The target is a DUF4468 domain-containing protein from Spirosoma: MNARVYLFLVLACLSGKPVSAQWRLLYHSQDINKQQDTSHTTNQITSIESRGVLSKYLVVQYAQIKRKLIAKKSVWGLVDGQGAIWRSYQKELFLVLRYNGGWVEYVVNRPVRTRLTATYAASMYSRTLDSKITSSWTKAMEEIPPGHISR

The starting design is a 75-residue minibinder: MEKLLRFLSPILVNVSDKESFVNIQVLKSKFTPEIEARVREIFREMQRETGLYEKIVIFPPGDFINIVIVEIEPQ

Predicted structure:
């Protein structure tokens, strides 16, 4: 291995940056599979956060323009910097685990009533990316056509 | 998974092992970019060695960082 290749590998390791993807807002569920136009780097989103548990808003940070508040109800969801998909539903963000197997599975964190800062992870489900989210897989699947019964 | 939990043990708050994912909570105040990089490196090793894990998602609530490791759905 020549010195230039070795130095490049060492520098990449020292950066320590996680695998990243481009943050983006998803206005419709169909936008999950659409490519992001990256020709406008000054409009590049650098983070998206929920403003708070009770807030109707996402705080969208940009590389070179001032941040914006975006209504949670105005978007279907978002893709974060690690490529994870989050659905906005009833003012909450639900991490999408799977959506290609005839139903959608999510993780949500709920506060533990006896510990103000603690949360627990729970599974949630919906029939489609646009249908209601519920804690009951059976309830989510009640209207499955006869040929699609889950094993 | 043992290697990851051993590495995280000094800052570990909770582990929740569910049917389709594992949720690991750690103290946000002690979760540095260096630790994140090491966590992601260990996860890639776990993926290669076992073939059991689809992806890792790391995100904050409150005073914690959640590390969600998604298991490959069994056939």
């Amino acid at each position: 291995m020549n010195a230039r290749v070795y130095l490049f590998l060492v520098l990449a390791c020292l950066s320590g940056k996680p695998v990243s993807a481009q943050w983006r807002l998803l206005y419709h569920s169909q936008d999950i599979n659409k490519q992001q136009d990256t020709s406008h780097t000054t409009n590049q989103i650098t983070s998206i956060e929920s403003r708070g548990v009770l807030s109707k808003y996402l705080v969208v940070q940009y590389a070179q323009i001032k941040r914006k508040l975006i209504a949670k109800k105005s978007v279907w969801g978002l893709v974060d910097g690690q490529g994870a998909i989050w659905r906005s539903y009833q003012k909450e963000l639900f991490l999408v685990l799977r959506y290609n197997g005839g139903w959608v599975e999510y993780v949500v964190n709920r506060p533990v009533r006896t510990r103000l800062t603690a949360t627990y992870a729970a599974s949630m489900y919906s029939r489609t990316l646009d249908s209601k989210i519920t804690s009951s897989w059976t309830k989510a699947m009640e209207e499955i056509p006869p040929g699609h019964i889950s094993r | 998974m043992e290697k990851l939990l051993r590495f995280l043990s000094p800052i570990l708050v909770n582990v929740s092992d569910k049917e389709s994912f594992v949720n690991i909570q750690v103290l946000k105040s002690k979760f540095t970019p260096e630790i994140e990089a090491r966590v992601r490196e260990i996860f890639r090793e776990m993926q290669r060695e076992t073939g059991l894990y689809e992806k890792i998602v790391i995100f904050p609530p409150g005073d914690f960082i959640n590390i969600v490791i998604v298991e490959i759905e069994p056939q």

The site lies mostly on target strands, where hydrophobic W86, L95, L97, V107 and A121 mix with polar R98, E105 and N109. Target loops add Q82, A118 and T119. The binder meets this surface mainly with its own strands. All structures and binding changes described here are computational predictions, not experimental observations.

## Positions 64 and 70

What does F64M+V70D do to the starting design?

The pair is predicted to be harmful. Both positions are on binder strand 4, where F64 rests against target T117 and A118, and V70 against target L97. The variant cannot be placed reliably on the target. A charge beside leucine is plausibly costly, but losing the aromatic ring may also matter.

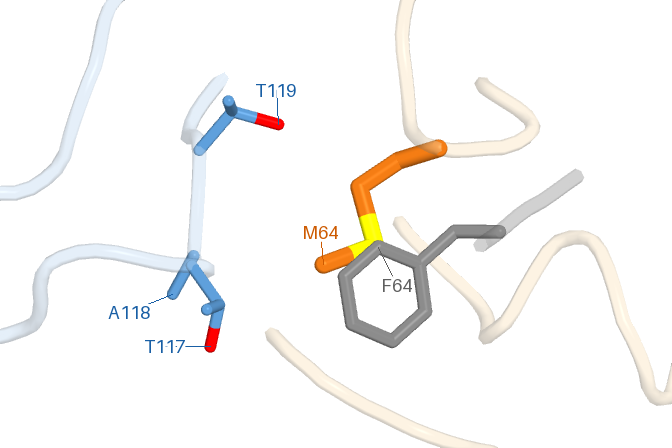
F64M is shown with target T117, A118 and T119, with the old side chain gray, the new one orange and target residues blue. These views use one predicted model apiece and draw its polar contacts as dashes; some don't hold up in repeat predictions, and the text doesn't count them.

## Positions 36 and 58

How does E36L+I58T fare?

This variant is predicted to be harmful. Binder E36, on helix 2, has no stable contact with the target, while I58, on strand 3, hydrogen-bonds through its backbone to target Q82. Threonine could make the same bond, and the variant's placement is uncertain, so the contacts do not explain the result.

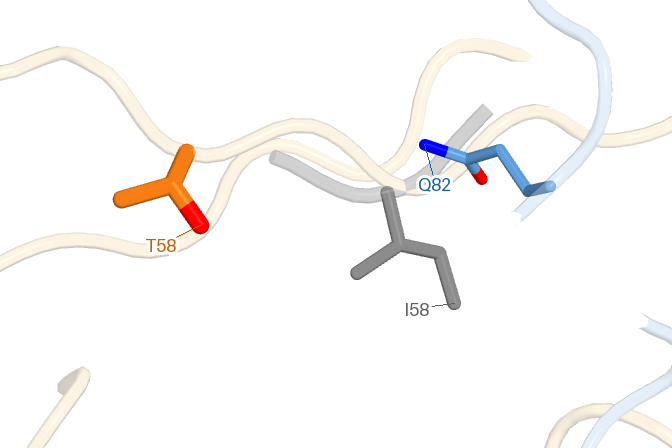
I58T is overlaid on the earlier design's pose beside target Q82.

## Phenylalanine at 55

What comes of K55F?

The replacement is predicted to be harmful. On binder strand 3, K55 only grazes target V96 and L97, and no dependable complex emerges with phenylalanine. A rigid, nonpolar ring may be a poor substitute here for a flexible chain with a charged tip.

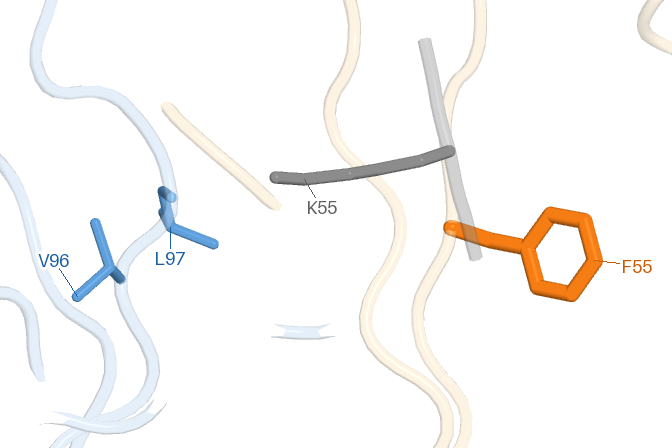
K55F is laid onto the earlier design's pose near target V96 and L97.

## Leucine at 59

Does F59L make a difference?

It is predicted to be harmful. F59, on binder strand 3, lies against target W86 and N109. How the variant would sit is unclear, but leucine probably cannot match the broad, flat face that phenylalanine offers a tryptophan.

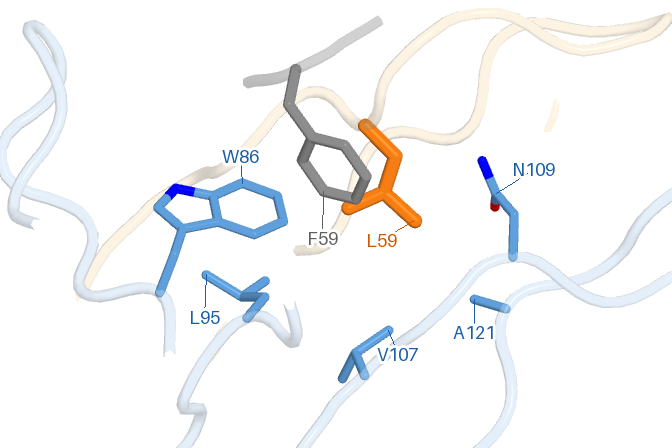
F59L appears among target W86, L95, V107, N109 and A121.

## Glutamine at 16

What is the effect of S16Q?

S16Q is predicted to be helpful, and this variant becomes the best design so far. Serine on binder strand 1 makes no lasting contact, whereas glutamine lies against target Y120 and A121 and hydrogen-bonds to the A121 backbone. Its extra length seems to bring a polar group within reach. Elsewhere, binder K18 gains a hydrogen bond to target Y120, and binder E73 loses its salt bridge with target R98.

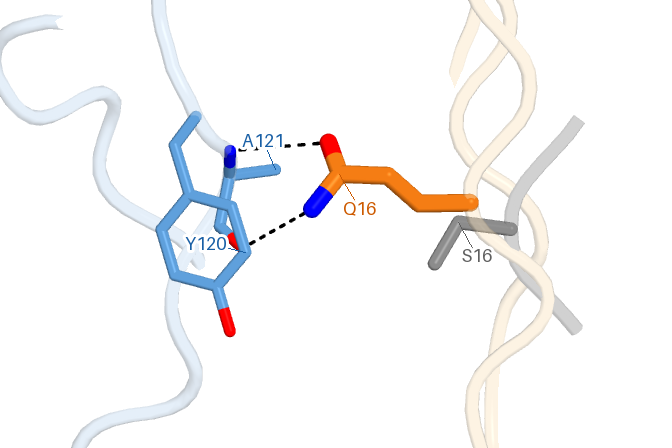
S16Q is shown beside target Y120 and A121.

## Tryptophan at 25

With Q16 in place, how does Q25W fare?

It is predicted to be very harmful. Q25, on binder strand 2, hydrogen-bonds to both the backbone and side chain of target T119. Tryptophan yields no trustworthy arrangement, perhaps because its bulky ring cannot reproduce those bonds against the loop.

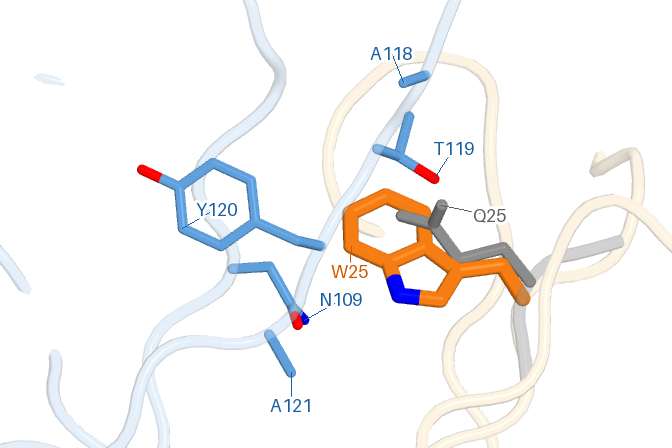
Q25W is drawn with target N109, A118, T119, Y120 and A121.

## Positions 20 and 21

What happens with S20D+F21E?

Together they are predicted to be strongly harmful. Binder S20, in a loop, hydrogen-bonds to target E105 and, through its backbone, to target R98. F21, on binder strand 2, covers target L97, V107 and A121. The variant has no reliable placement. Aspartate may repel E105, and glutamate would put a charge on a hydrophobic patch, but their effects cannot be separated.

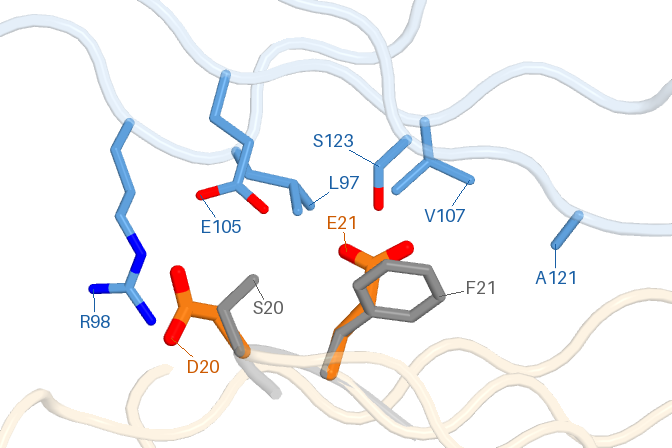
S20D+F21E is overlaid on the earlier design's pose with target L97, R98, E105, V107, A121 and S123.

## Arginine at 16

How does Q16R compare with the best design so far?

Arginine is predicted to be very harmful. It replaces the strand 1 glutamine that fits against target Y120 and A121, and leaves the binder's position in doubt. Arginine can also donate hydrogen bonds, so its greater length or its charge may be the difficulty.

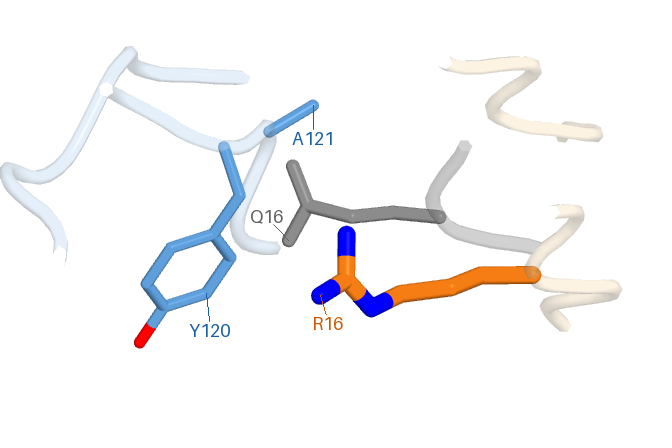
Q16R appears next to target Y120 and A121.

## Valine at 55

What does K55V bring?

This replacement is predicted to be severely harmful, and no credible complex results. The light contact of binder K55 with target V96 and L97 hardly explains so large an effect. Valine and phenylalanine both remove a long chain with a polar end, which suggests that this feature matters.

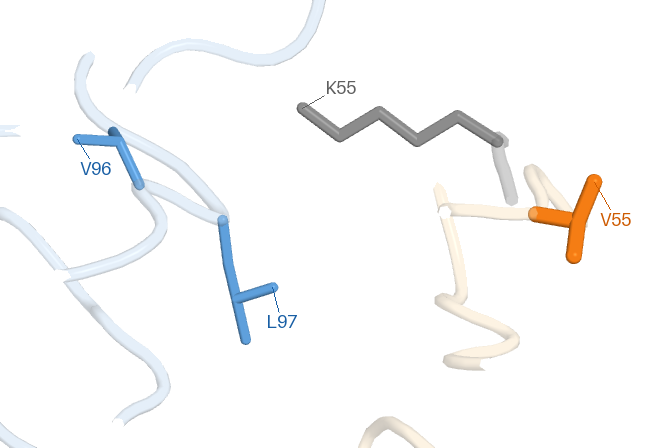
K55V is superimposed on the earlier design's pose by target V96 and L97.

## Positions 66 and 71

Where does N66M+E71A leave the design?

The pair is predicted to be harmless but brings no gain, and is not carried forward. On binder strand 4, N66 brushes target N109 and T119, while methionine settles against both and reaches target Y120 and A121. Binder F59 meanwhile loses contact with target N109. A71, on the same strand as M66, keeps the backbone hydrogen bond to target R98, which needs no glutamate side chain. Broader contact at one position need not improve the whole.

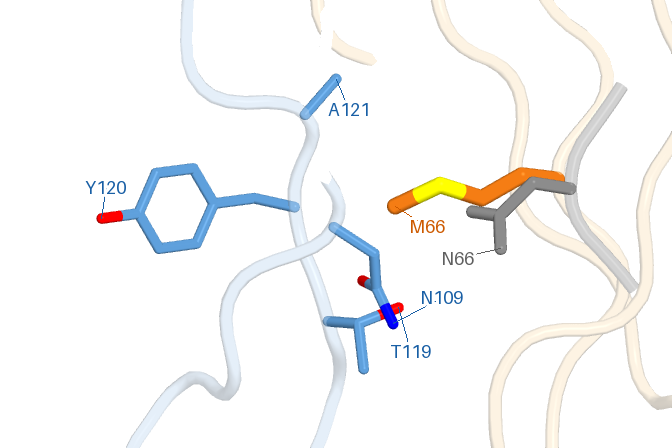
N66M is shown with target N109, T119, Y120 and A121.

## Leucine at 16

What follows from Q16L?

Leucine is predicted to be very harmful, with no clear placement on the target. Its side chain cannot make the hydrogen bond from binder Q16 to the target A121 backbone. Taken with serine and arginine, this suggests that the position needs both the reach and the neutral polar end of glutamine.

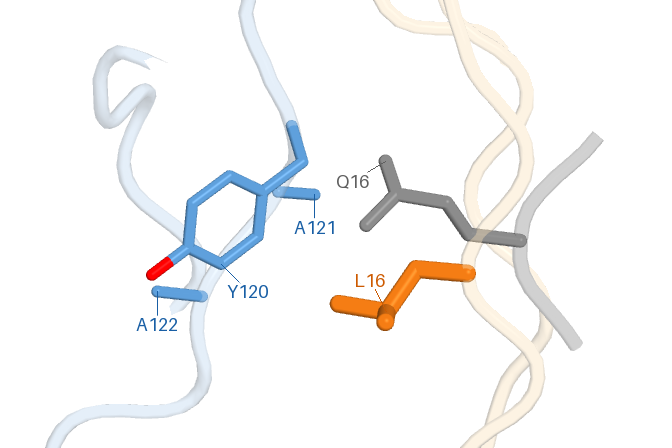
Q16L is drawn beside target Y120, A121 and A122.

## Positions 55 and 73

How does the design respond to K55R+E73L?

The combination is predicted to be helpful and joins S16Q in the best design so far. Where lysine only skimmed target V96 and L97, R55 hydrogen-bonds to their backbone, a role suited to arginine's branched set of donors. In a binder loop, L73 rests against target R98, which E73 scarcely reached. Either replacement could account for the gain.

Binder S20 also gains a hydrogen bond to target R98, while binder K18, F59 and F64 lose contacts with target Y120, N109 and A118, respectively.

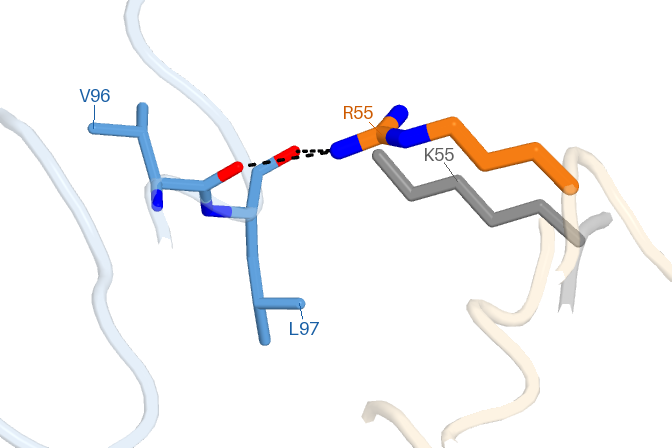
K55R appears with target V96 and L97.

## Aspartate at 25

What does Q25D do to this design?

It is predicted to be harmful. Binder Q25 hydrogen-bonds to target T119, but aspartate makes only glancing contact. The binder shifts, and its V70 comes against target L97. In this setting, the shorter side chain may struggle to reach its partner.

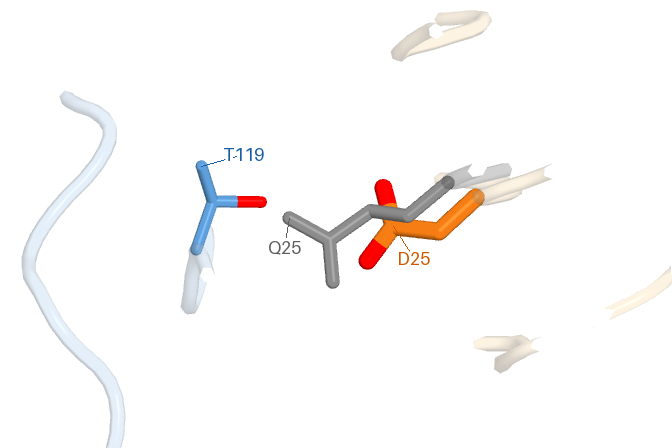
Q25D is shown beside target T119.

## Lysine at 61

What is the outcome of P61K?

Lysine is predicted to be helpful and is carried forward. P61, on binder strand 3, has no persistent target contact, and K61 only brushes target N109. That contact explains little. Removing proline's constraint on the backbone might suit the strand, or the added charge might contribute.

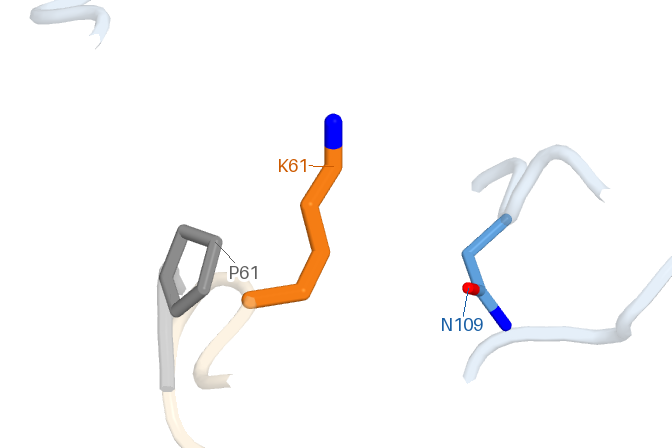
P61K is drawn near target N109.

## Positions 21 and 64

How does F21M+F64I turn out?

These replacements are predicted to be harmful. On binder strand 2, M21 keeps phenylalanine's contacts with target L97 and V107 but loses A121. On strand 4, I64 keeps target T117 but loses A118. Binder V68 also parts from target L95. The smaller side chains seem to cover less surface than the rings, though neither can be blamed alone.

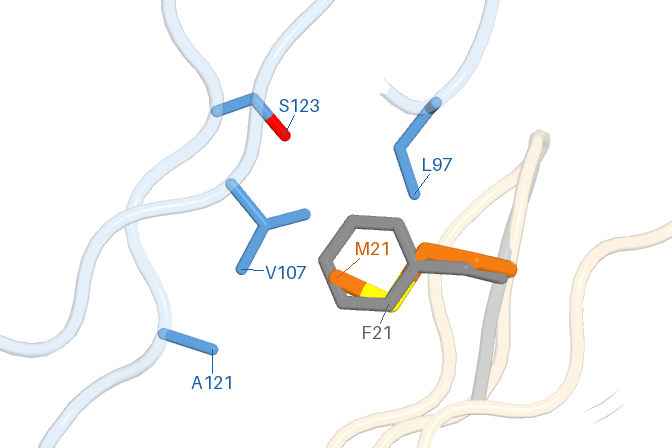
F21M appears among target L97, V107, A121 and S123.

## Positions 25 and 71

What results from Q25D+E71K?

The pair is predicted to be helpful, and both replacements are kept. Like the glutamine before it, binder D25 hydrogen-bonds to the backbone and side chain of target T119, though it no longer packs against that residue. Binder K71 retains the backbone bond to target R98. Binder V13 now meets target A118, while binder N23 hydrogen-bonds to target N109 and binder N66 rests against it.

Q25D alone is predicted to be harmful in the design without K61. The difference could therefore come from E71K, from K61 or from their interplay with aspartate.

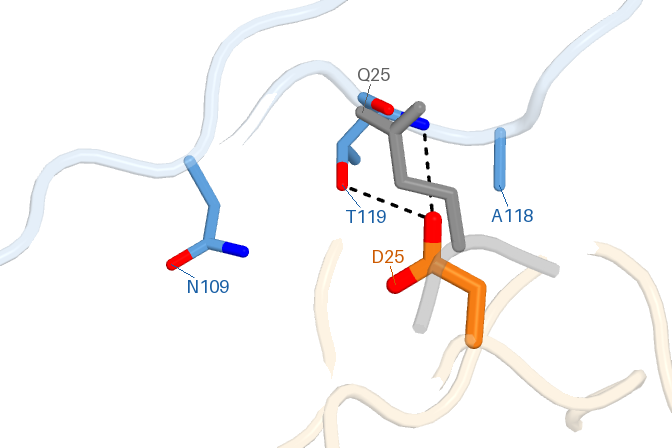
Q25D is shown with target N109, A118 and T119.

## What does this target want from a binder?

The best design overall carries S16Q+Q25D+K55R+P61K+E71K+E73L and is predicted to bind far better than the start, with a confidently modelled interface: MEKLLRFLSPILVNVQDKESFVNIDVLKSKFTPEIEARVREIFREMQRETGLYERIVIFPKGDFINIVIVKILPQ

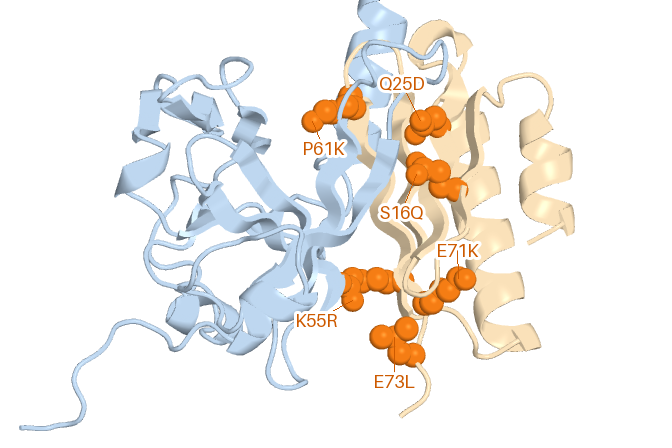
The whole final complex shows the target in pale blue, the binder in pale orange and side chains that differ from the start as orange spheres.

The predictions favor hydrophobic cover for the target's strands. Binder F21 lies over target L97, V107, A121 and A122, binder F59 meets target W86, and binder V57 and V68 meet target L95. The case for an aromatic ring is clearest at 59, since F21 and the loop-facing F64 are only ever replaced as part of a pair.

Around that cover, they favor polar side chains that reach the target's backbone: glutamine at 16 for target A121, arginine at 55 for target V96 and L97, and lysine at 61, which bonds to target N109 in the final complex. Binder S20 supplies a bond to target E105. Position 25 suits a modestly sized polar partner for target T119, with aspartate favored only alongside K61 and K71. Target R98 is met by the binder's backbone at 20 and 71 and by leucine at 73.

The predictions argue against leucine or arginine at 16, tryptophan at 25, nonpolar residues at 55 and leucine at 59. Less certainly, because the evidence comes from paired replacements, they discourage acidic residues facing the hydrophobic patch around target L97.